# Mutating a minibinder against an archaeal histone

The target is a histone from Methanobacteriaceae.

Target sequence: MTEIPIAPVMRMIKNTSNVRVSKDAGIELTKILESIGTEISKDAVMLAKHAGRKTVKSLDILLAYENY

Starting binder sequence: SKEIERMVKEYAETLDPEVFRRNFIRLFKRMKSDEERVQFARAVHAFVRKYIPDEAQRRRASRLIARWVMEVYAEEAAQ

All structures and binding effects here, however believable, are computed rather than measured.

## 1. What happens on mutating valine 69 to asparagine?

The binder's Val69 lies in helix 4, with unknown contacts because the starting design cannot be placed reliably on the target. The variant ranks lower, and the start remains the running best. Its placement is also uncertain, so contacts cannot explain the drop.

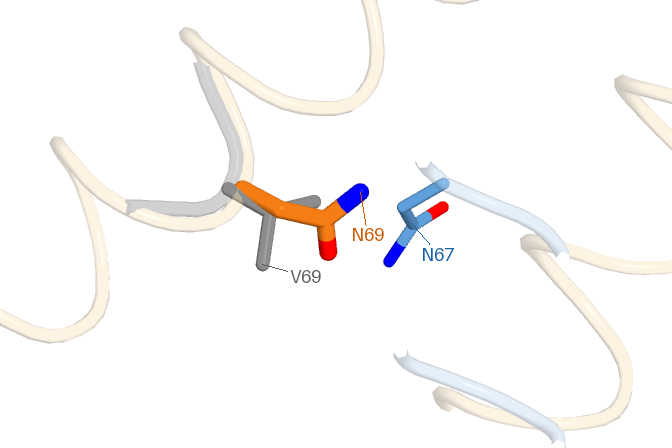
Valine 69 (gray) to asparagine (orange) near the target's Asn67 (blue), with the old binder laid onto the new pose. Only one of the repeated predictions is pictured each time, with dashes for its possible hydrogen bonds; the description keeps to bonds found in a majority of the models.

## 2. What does serine 62 to lysine do?

Ser62, also in binder helix 4, has no contacts that can be trusted. Computed binding goes up, and this variant becomes the running best. Lys62 rests against the target's Glu66 and forms a salt bridge with it. The charge pair probably helps settle the binder in one orientation.

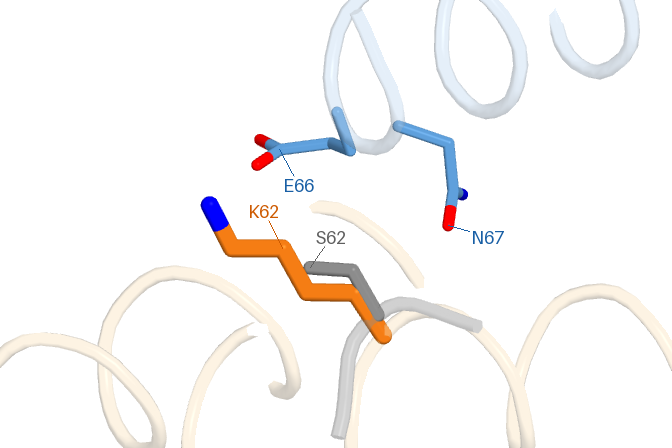
Serine 62 to lysine, beside the target's Glu66 and Asn67.

## 3. How do histidine 45 to phenylalanine and tyrosine 73 to glutamine fare together?

His45, in binder helix 3, touches the target's Glu66, while Tyr73, in helix 4, lies against the target's Ala51 and Leu59. The modelled interface improves greatly, and both mutations join the running best.

Phe45 reaches the target's Leu62 and Leu63 as well as Glu66. Gln73 still meets Ala51 and hydrogen-bonds to the target's Arg53. A nonpolar ring plausibly suits the leucines, and an amide the arginine, but this variant cannot divide the credit.

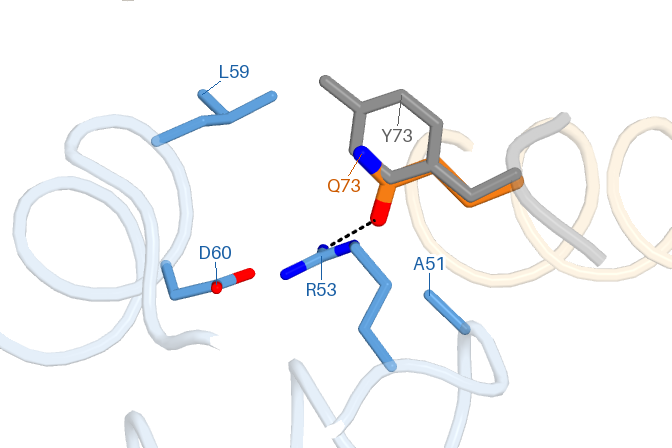
Tyrosine 73 to glutamine, with the target's Ala51, Arg53, Leu59 and Asp60.

## 4. What follows from lysine 62 to arginine plus valine 69 to histidine?

The binder's Lys62 has its salt bridge to the target's Glu66 and a backbone hydrogen bond to Asn67, and Val69 touches the target's Leu63. The variant ranks far worse and is dropped.

Arg62 bonds to the backbone of Glu66 without a salt bridge, His69 meets the target's Leu59 and Leu63, and the binder's Phe45 loses the target's Leu62. The missing charge pair, crowding by histidine, or both could be responsible.

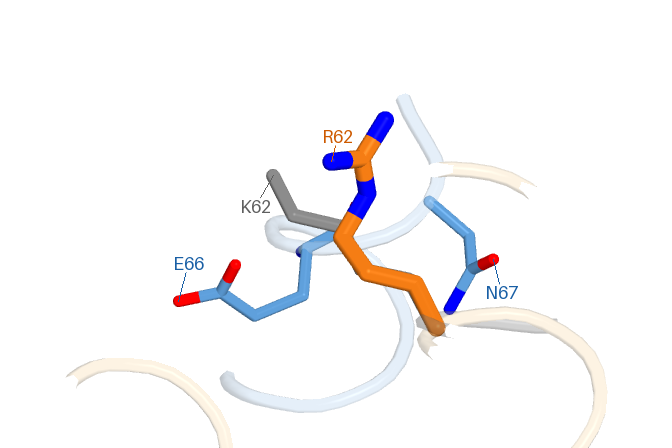
Lysine 62 to arginine, next to the target's Glu66 and Asn67.

## 5. What is the effect of phenylalanine 28 to tyrosine?

From binder helix 2, Phe28 leans on the target's Leu59. Computed binding is about level, and the running best keeps phenylalanine. Tyrosine makes the same contact, suggesting that the ring does the work and the hydroxyl adds little.

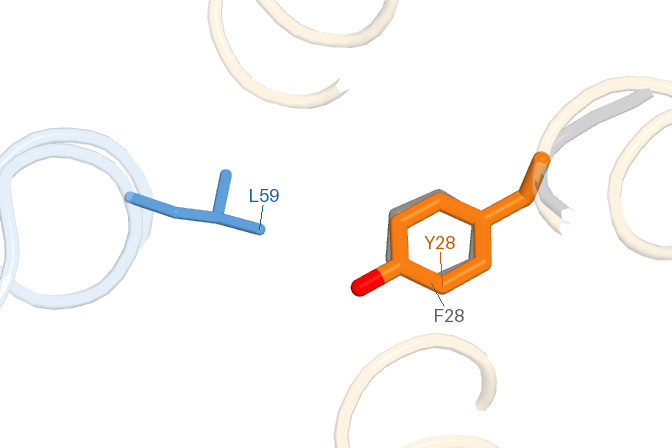
Phenylalanine 28 to tyrosine, by the target's Leu59.

## 6. How does alanine 41 to asparagine turn out?

Ala41, in binder helix 3, only grazes the target's Leu59 and Leu62. The modelled interface deteriorates, so alanine stays. Asn41 sits more fully against Leu59, but a leucine side chain offers an amide no hydrogen bonds, and shielding the polar group from water is probably costly.

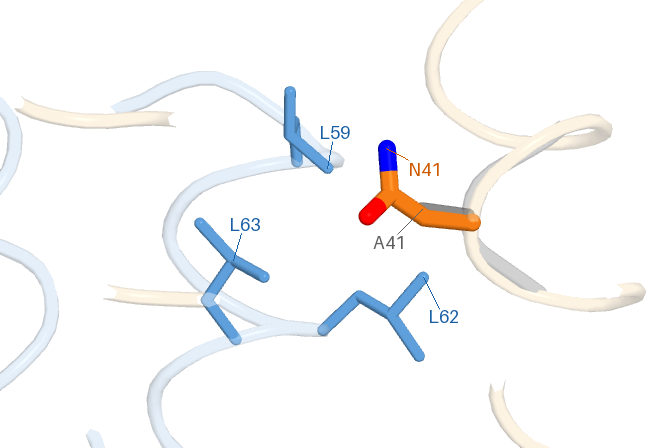
Alanine 41 to asparagine, with the target's Leu59, Leu62 and Leu63.

## 7. What comes of glutamine 73 to aspartate?

The binder's Gln73 touches the target's Ala51 and hydrogen-bonds to Arg53, in a target loop. This variant ranks lower and is set aside. Asp73 keeps the Ala51 contact and forms a salt bridge with Arg53, but it also lies close to the target's Asp60. Repulsion between the acids may outweigh the new attraction.

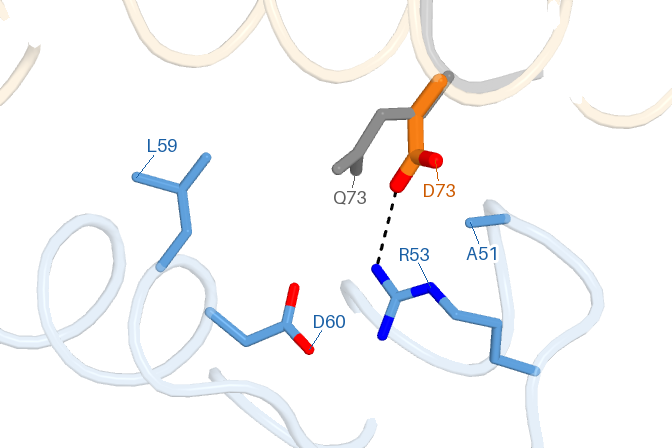
Glutamine 73 to aspartate, among the target's Ala51, Arg53, Leu59 and Asp60.

## 8. What about phenylalanine 28 to histidine?

The binder's Phe28 rests on the target's Leu59. With histidine there, computed binding goes down, and the mutation is not kept. His28 only brushes the leucine. Since tyrosine is tolerated, the position seems to need a large, mostly nonpolar ring.

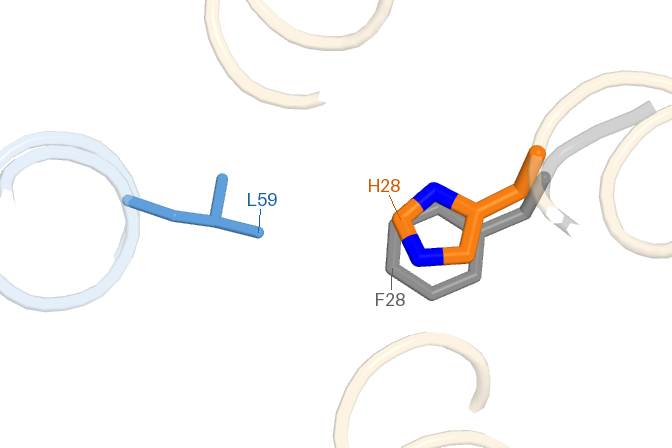
Phenylalanine 28 to histidine, near the target's Leu59.

## 9. How does alanine 66 to lysine fare?

Ala66, in binder helix 4, makes only glancing contact with the target's Leu63 and Asn67. The variant ranks higher and becomes the running best. Lys66 lies against the target's Leu47 and Asn67. No salt bridge appears, so the gain likely comes from the long side chain covering surface that alanine cannot reach.

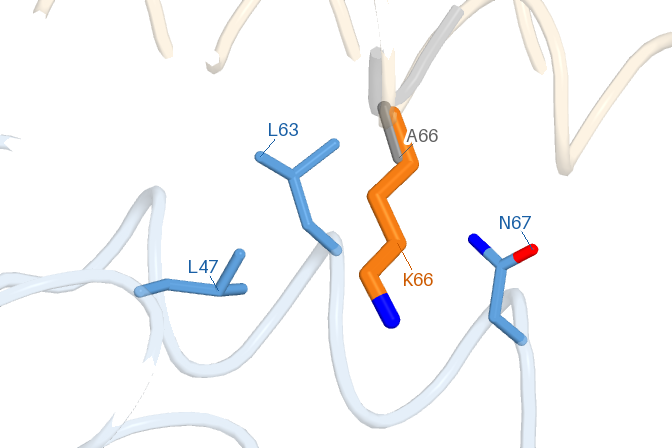
Alanine 66 to lysine, with the target's Leu47, Leu63 and Asn67.

## 10. What happens with lysine 62 to phenylalanine?

The binder's Lys62 pairs with the target's Glu66 and has a backbone hydrogen bond to Asn67. Computed binding goes down, leaving lysine in place. Phe62 retains only the backbone bond. Losing both the packing and the charge attraction at Glu66 is the likely cause.

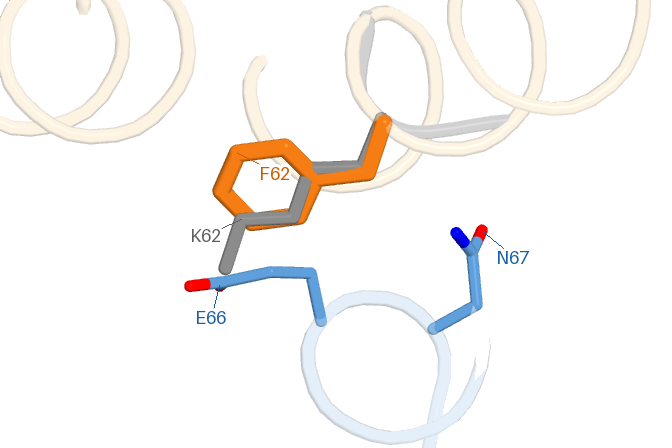
Lysine 62 to phenylalanine, beside the target's Glu66 and Asn67.

## 11. What does alanine 77 to arginine do?

Near the end of binder helix 4, Ala77 just reaches the target's Ala51. The ranking hardly moves, and the running best stands. Arg77 settles against the target's Ala51 and Gly52, while the binder's Gln73 loses its hydrogen bond to the target's Arg53. Gain and loss may cancel.

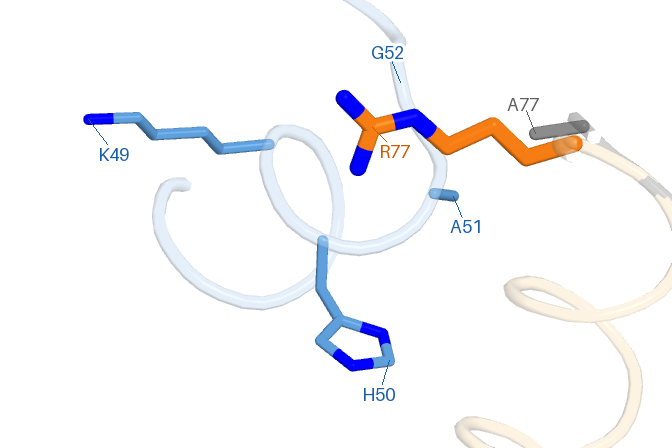
Alanine 77 to arginine, with the target's Lys49, His50, Ala51 and Gly52.

## 12. How do phenylalanine 45 to methionine and valine 69 to threonine combine?

The binder's Phe45 spans the target's Leu62, Leu63 and Glu66, and its Val69 also touches Leu63. The modelled interface deteriorates sharply, and neither mutation is kept.

Met45 contacts only Glu66, while Thr69 still meets Leu63. Poorer cover of the leucines is a plausible cause, though threonine's hydroxyl beside a nonpolar surface could contribute too.

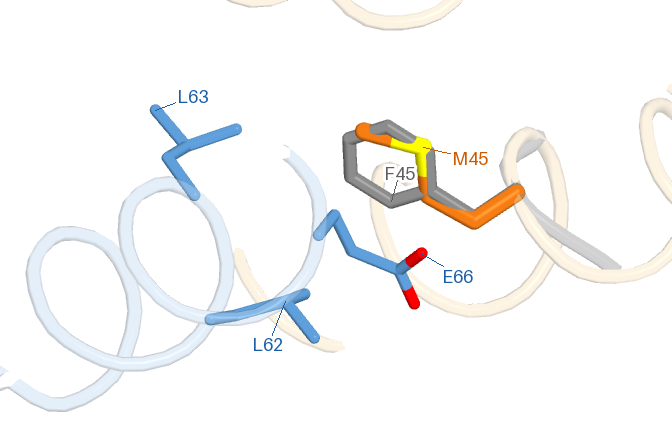
Phenylalanine 45 to methionine, by the target's Leu62, Leu63 and Glu66.

## 13. What is the effect of glutamine 39 to asparagine?

Gln39, in binder helix 3, has no consistent partner on the target. Computed binding is essentially unchanged, and glutamine stays. Asn39 finds no partner either, which probably explains why shortening the side chain matters so little.

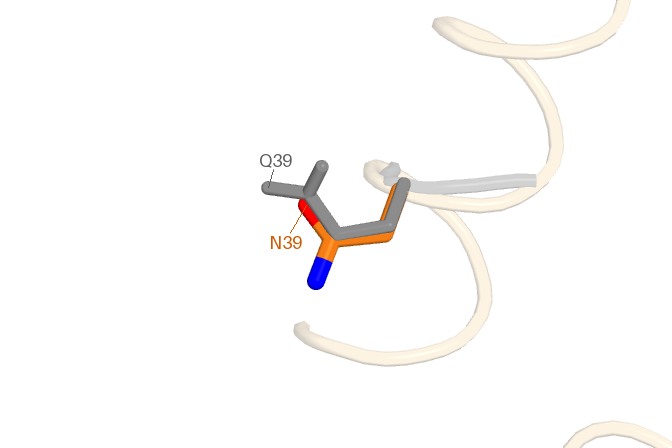
Glutamine 39 to asparagine, with no target residue near enough to draw.

## 14. How does arginine 59 to lysine turn out?

The binder's Arg59, in helix 4, makes no lasting contact with the target. The variant ranks about level with the running best and is not adopted. Lys59 is likewise unengaged, and it preserves the positive charge, so the target presumably sees little difference.

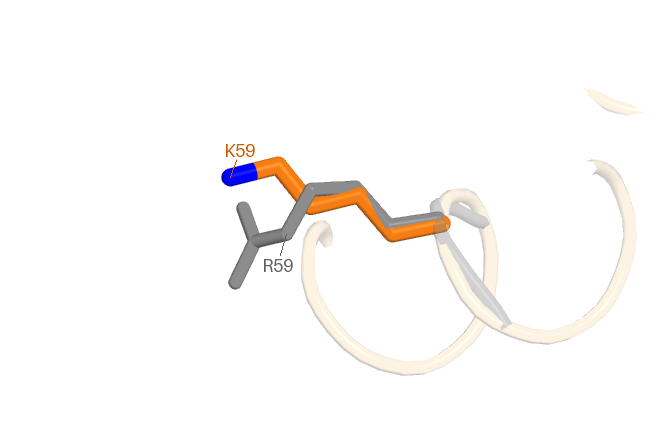
Arginine 59 to lysine, with no target residue close enough to show.

## 15. What comes of lysine 66 to arginine?

The binder's Lys66 lies against the target's Leu47 and Asn67. Computed binding holds roughly steady, so lysine remains.

Arg66 keeps those contacts and adds a salt bridge to the target's Asp43, but the binder's Lys62 and Arg63 lose their backbone hydrogen bonds to Asn67. Either long side chain seems to fit, with the new bridge perhaps offset by those losses.

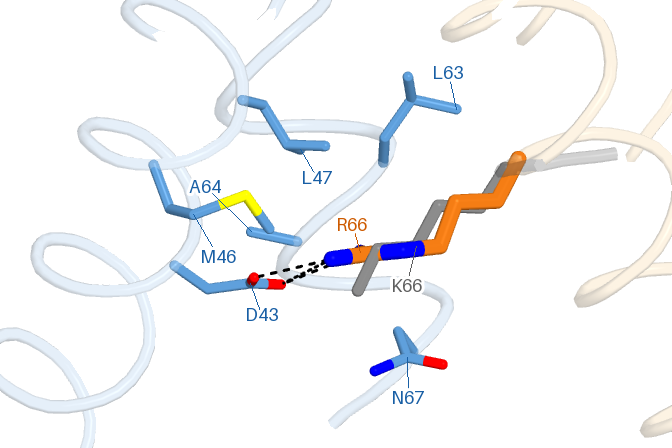
Lysine 66 to arginine, among target residues including Asp43, Leu47 and Asn67.

## 16. What about phenylalanine 45 to lysine?

The ring of the binder's Phe45 covers the target's Leu62, Leu63 and Glu66. This variant ranks far lower and is discarded. The binder no longer has a dependable position on the target, so no new contacts can be read. Although lysine could in principle pair with Glu66, the result suggests that nonpolar cover of the leucines anchors the interface.

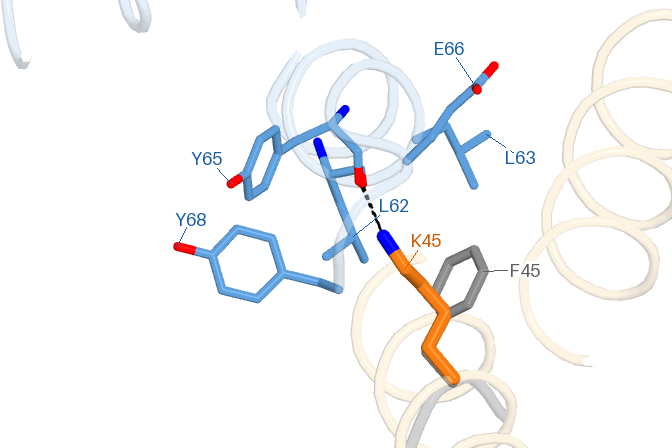
Phenylalanine 45 to lysine, with target residues including Leu62, Leu63 and Glu66.

## 17. What follows from lysine 62 to isoleucine?

The binder's Lys62 holds the target's Glu66 by a salt bridge and Asn67 by a backbone hydrogen bond. Computed binding goes down steeply, and the running best is unchanged.

Ile62 touches both residues but makes neither bond. The binder's Arg63 also loses its backbone bond to Asn67, while its Met70 gains one to the target's His50. Nonpolar contact apparently cannot replace the charge pair, and the altered bonds hint that helix 4 shifts.

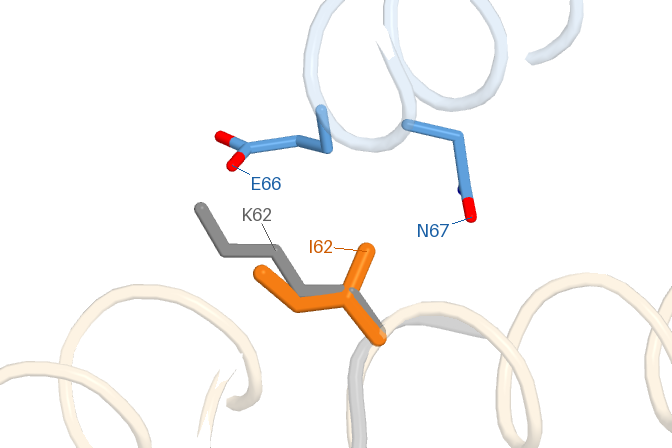
Lysine 62 to isoleucine, next to the target's Glu66 and Asn67.

## 18. What does alanine 74 to proline do?

Ala74, in binder helix 4, lightly brushes the target's His50. The variant ranks worse, so alanine is retained. Pro74 instead skims the target's Ala51. Such faint contacts explain little; more likely proline, which lacks a backbone amide hydrogen, disturbs the helix.

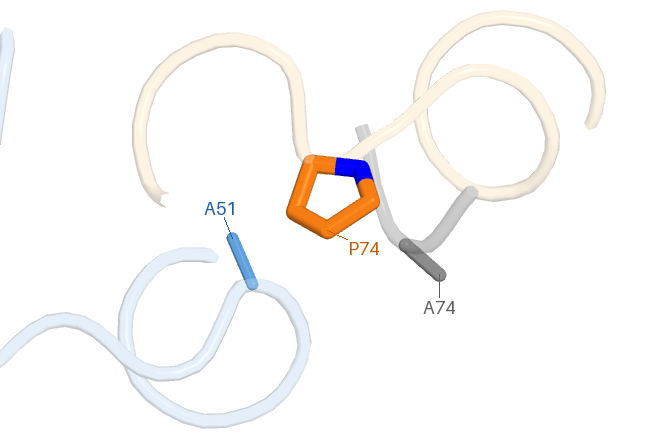
Alanine 74 to proline near the target's Ala51, with the old binder laid onto the new pose.

## 19. How do valine 38 to leucine and alanine 74 to glutamine fare together?

Val38, in binder helix 3, sits against the target's Ser58 and Leu59, and Ala74 grazes the target's His50. The modelled interface is about as good as before, and neither mutation is carried forward.

Leu38 keeps Ser58 and trades Leu59 for the target's Leu62, while Gln74 rests on His50 and hydrogen-bonds to it. Both mutations may be neutral, or their effects may oppose each other.

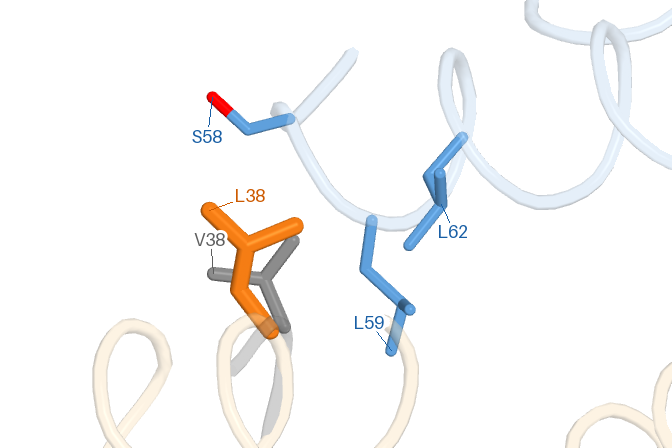
Valine 38 to leucine, with the target's Ser58, Leu59 and Leu62.

## Which design is best overall?

Variant 9 is the overall best and ranks far higher than the start, with a confidently predicted interface. It carries histidine 45 to phenylalanine, serine 62 to lysine, alanine 66 to lysine and tyrosine 73 to glutamine.

Final binder sequence: SKEIERMVKEYAETLDPEVFRRNFIRLFKRMKSDEERVQFARAVFAFVRKYIPDEAQRRRAKRLIKRWVMEVQAEEAAQ

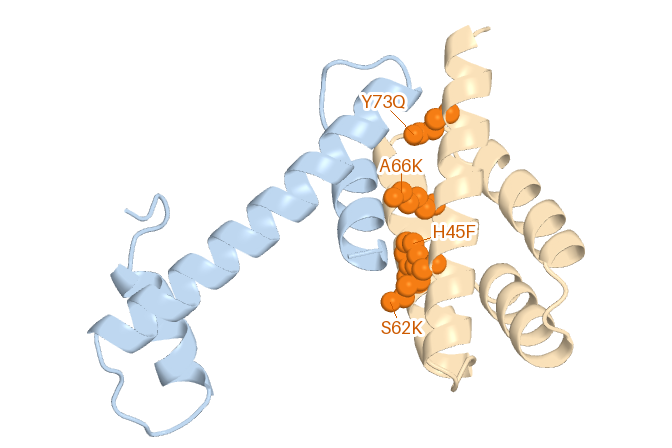
The final complex, with the target pale blue, the binder pale orange and the side chains that differ from the start as orange spheres.

## What does this target want from a binder?

The predictions favor nonpolar cover for the target's Leu59, Leu62 and Leu63. On the binder, that means phenylalanine at 45 and phenylalanine or tyrosine at 28, supported by Val38, Val69 and the small Ala41. A long lysine or arginine at binder position 66 reaches the target's Leu47, which the binder's Met70 also touches.

Around this patch, they favor matched polar partners, most clearly lysine at binder position 62 for the target's Glu66. Neutral glutamine suits position 73, near the target's oppositely charged Arg53 and Asp60. The binder's Arg49 and Asp34 form modelled salt bridges with the target's Glu66 and Lys57 respectively, though no variant tests them.

The predictions disfavor small polar or charged replacements facing the leucine patch, nonpolar residues at binder position 62, an acid near the target's Asp60, and proline at binder position 74. An added salt bridge or hydrogen bond does not by itself raise computed binding, so each is best judged together with the neighboring charges and any contacts it displaces.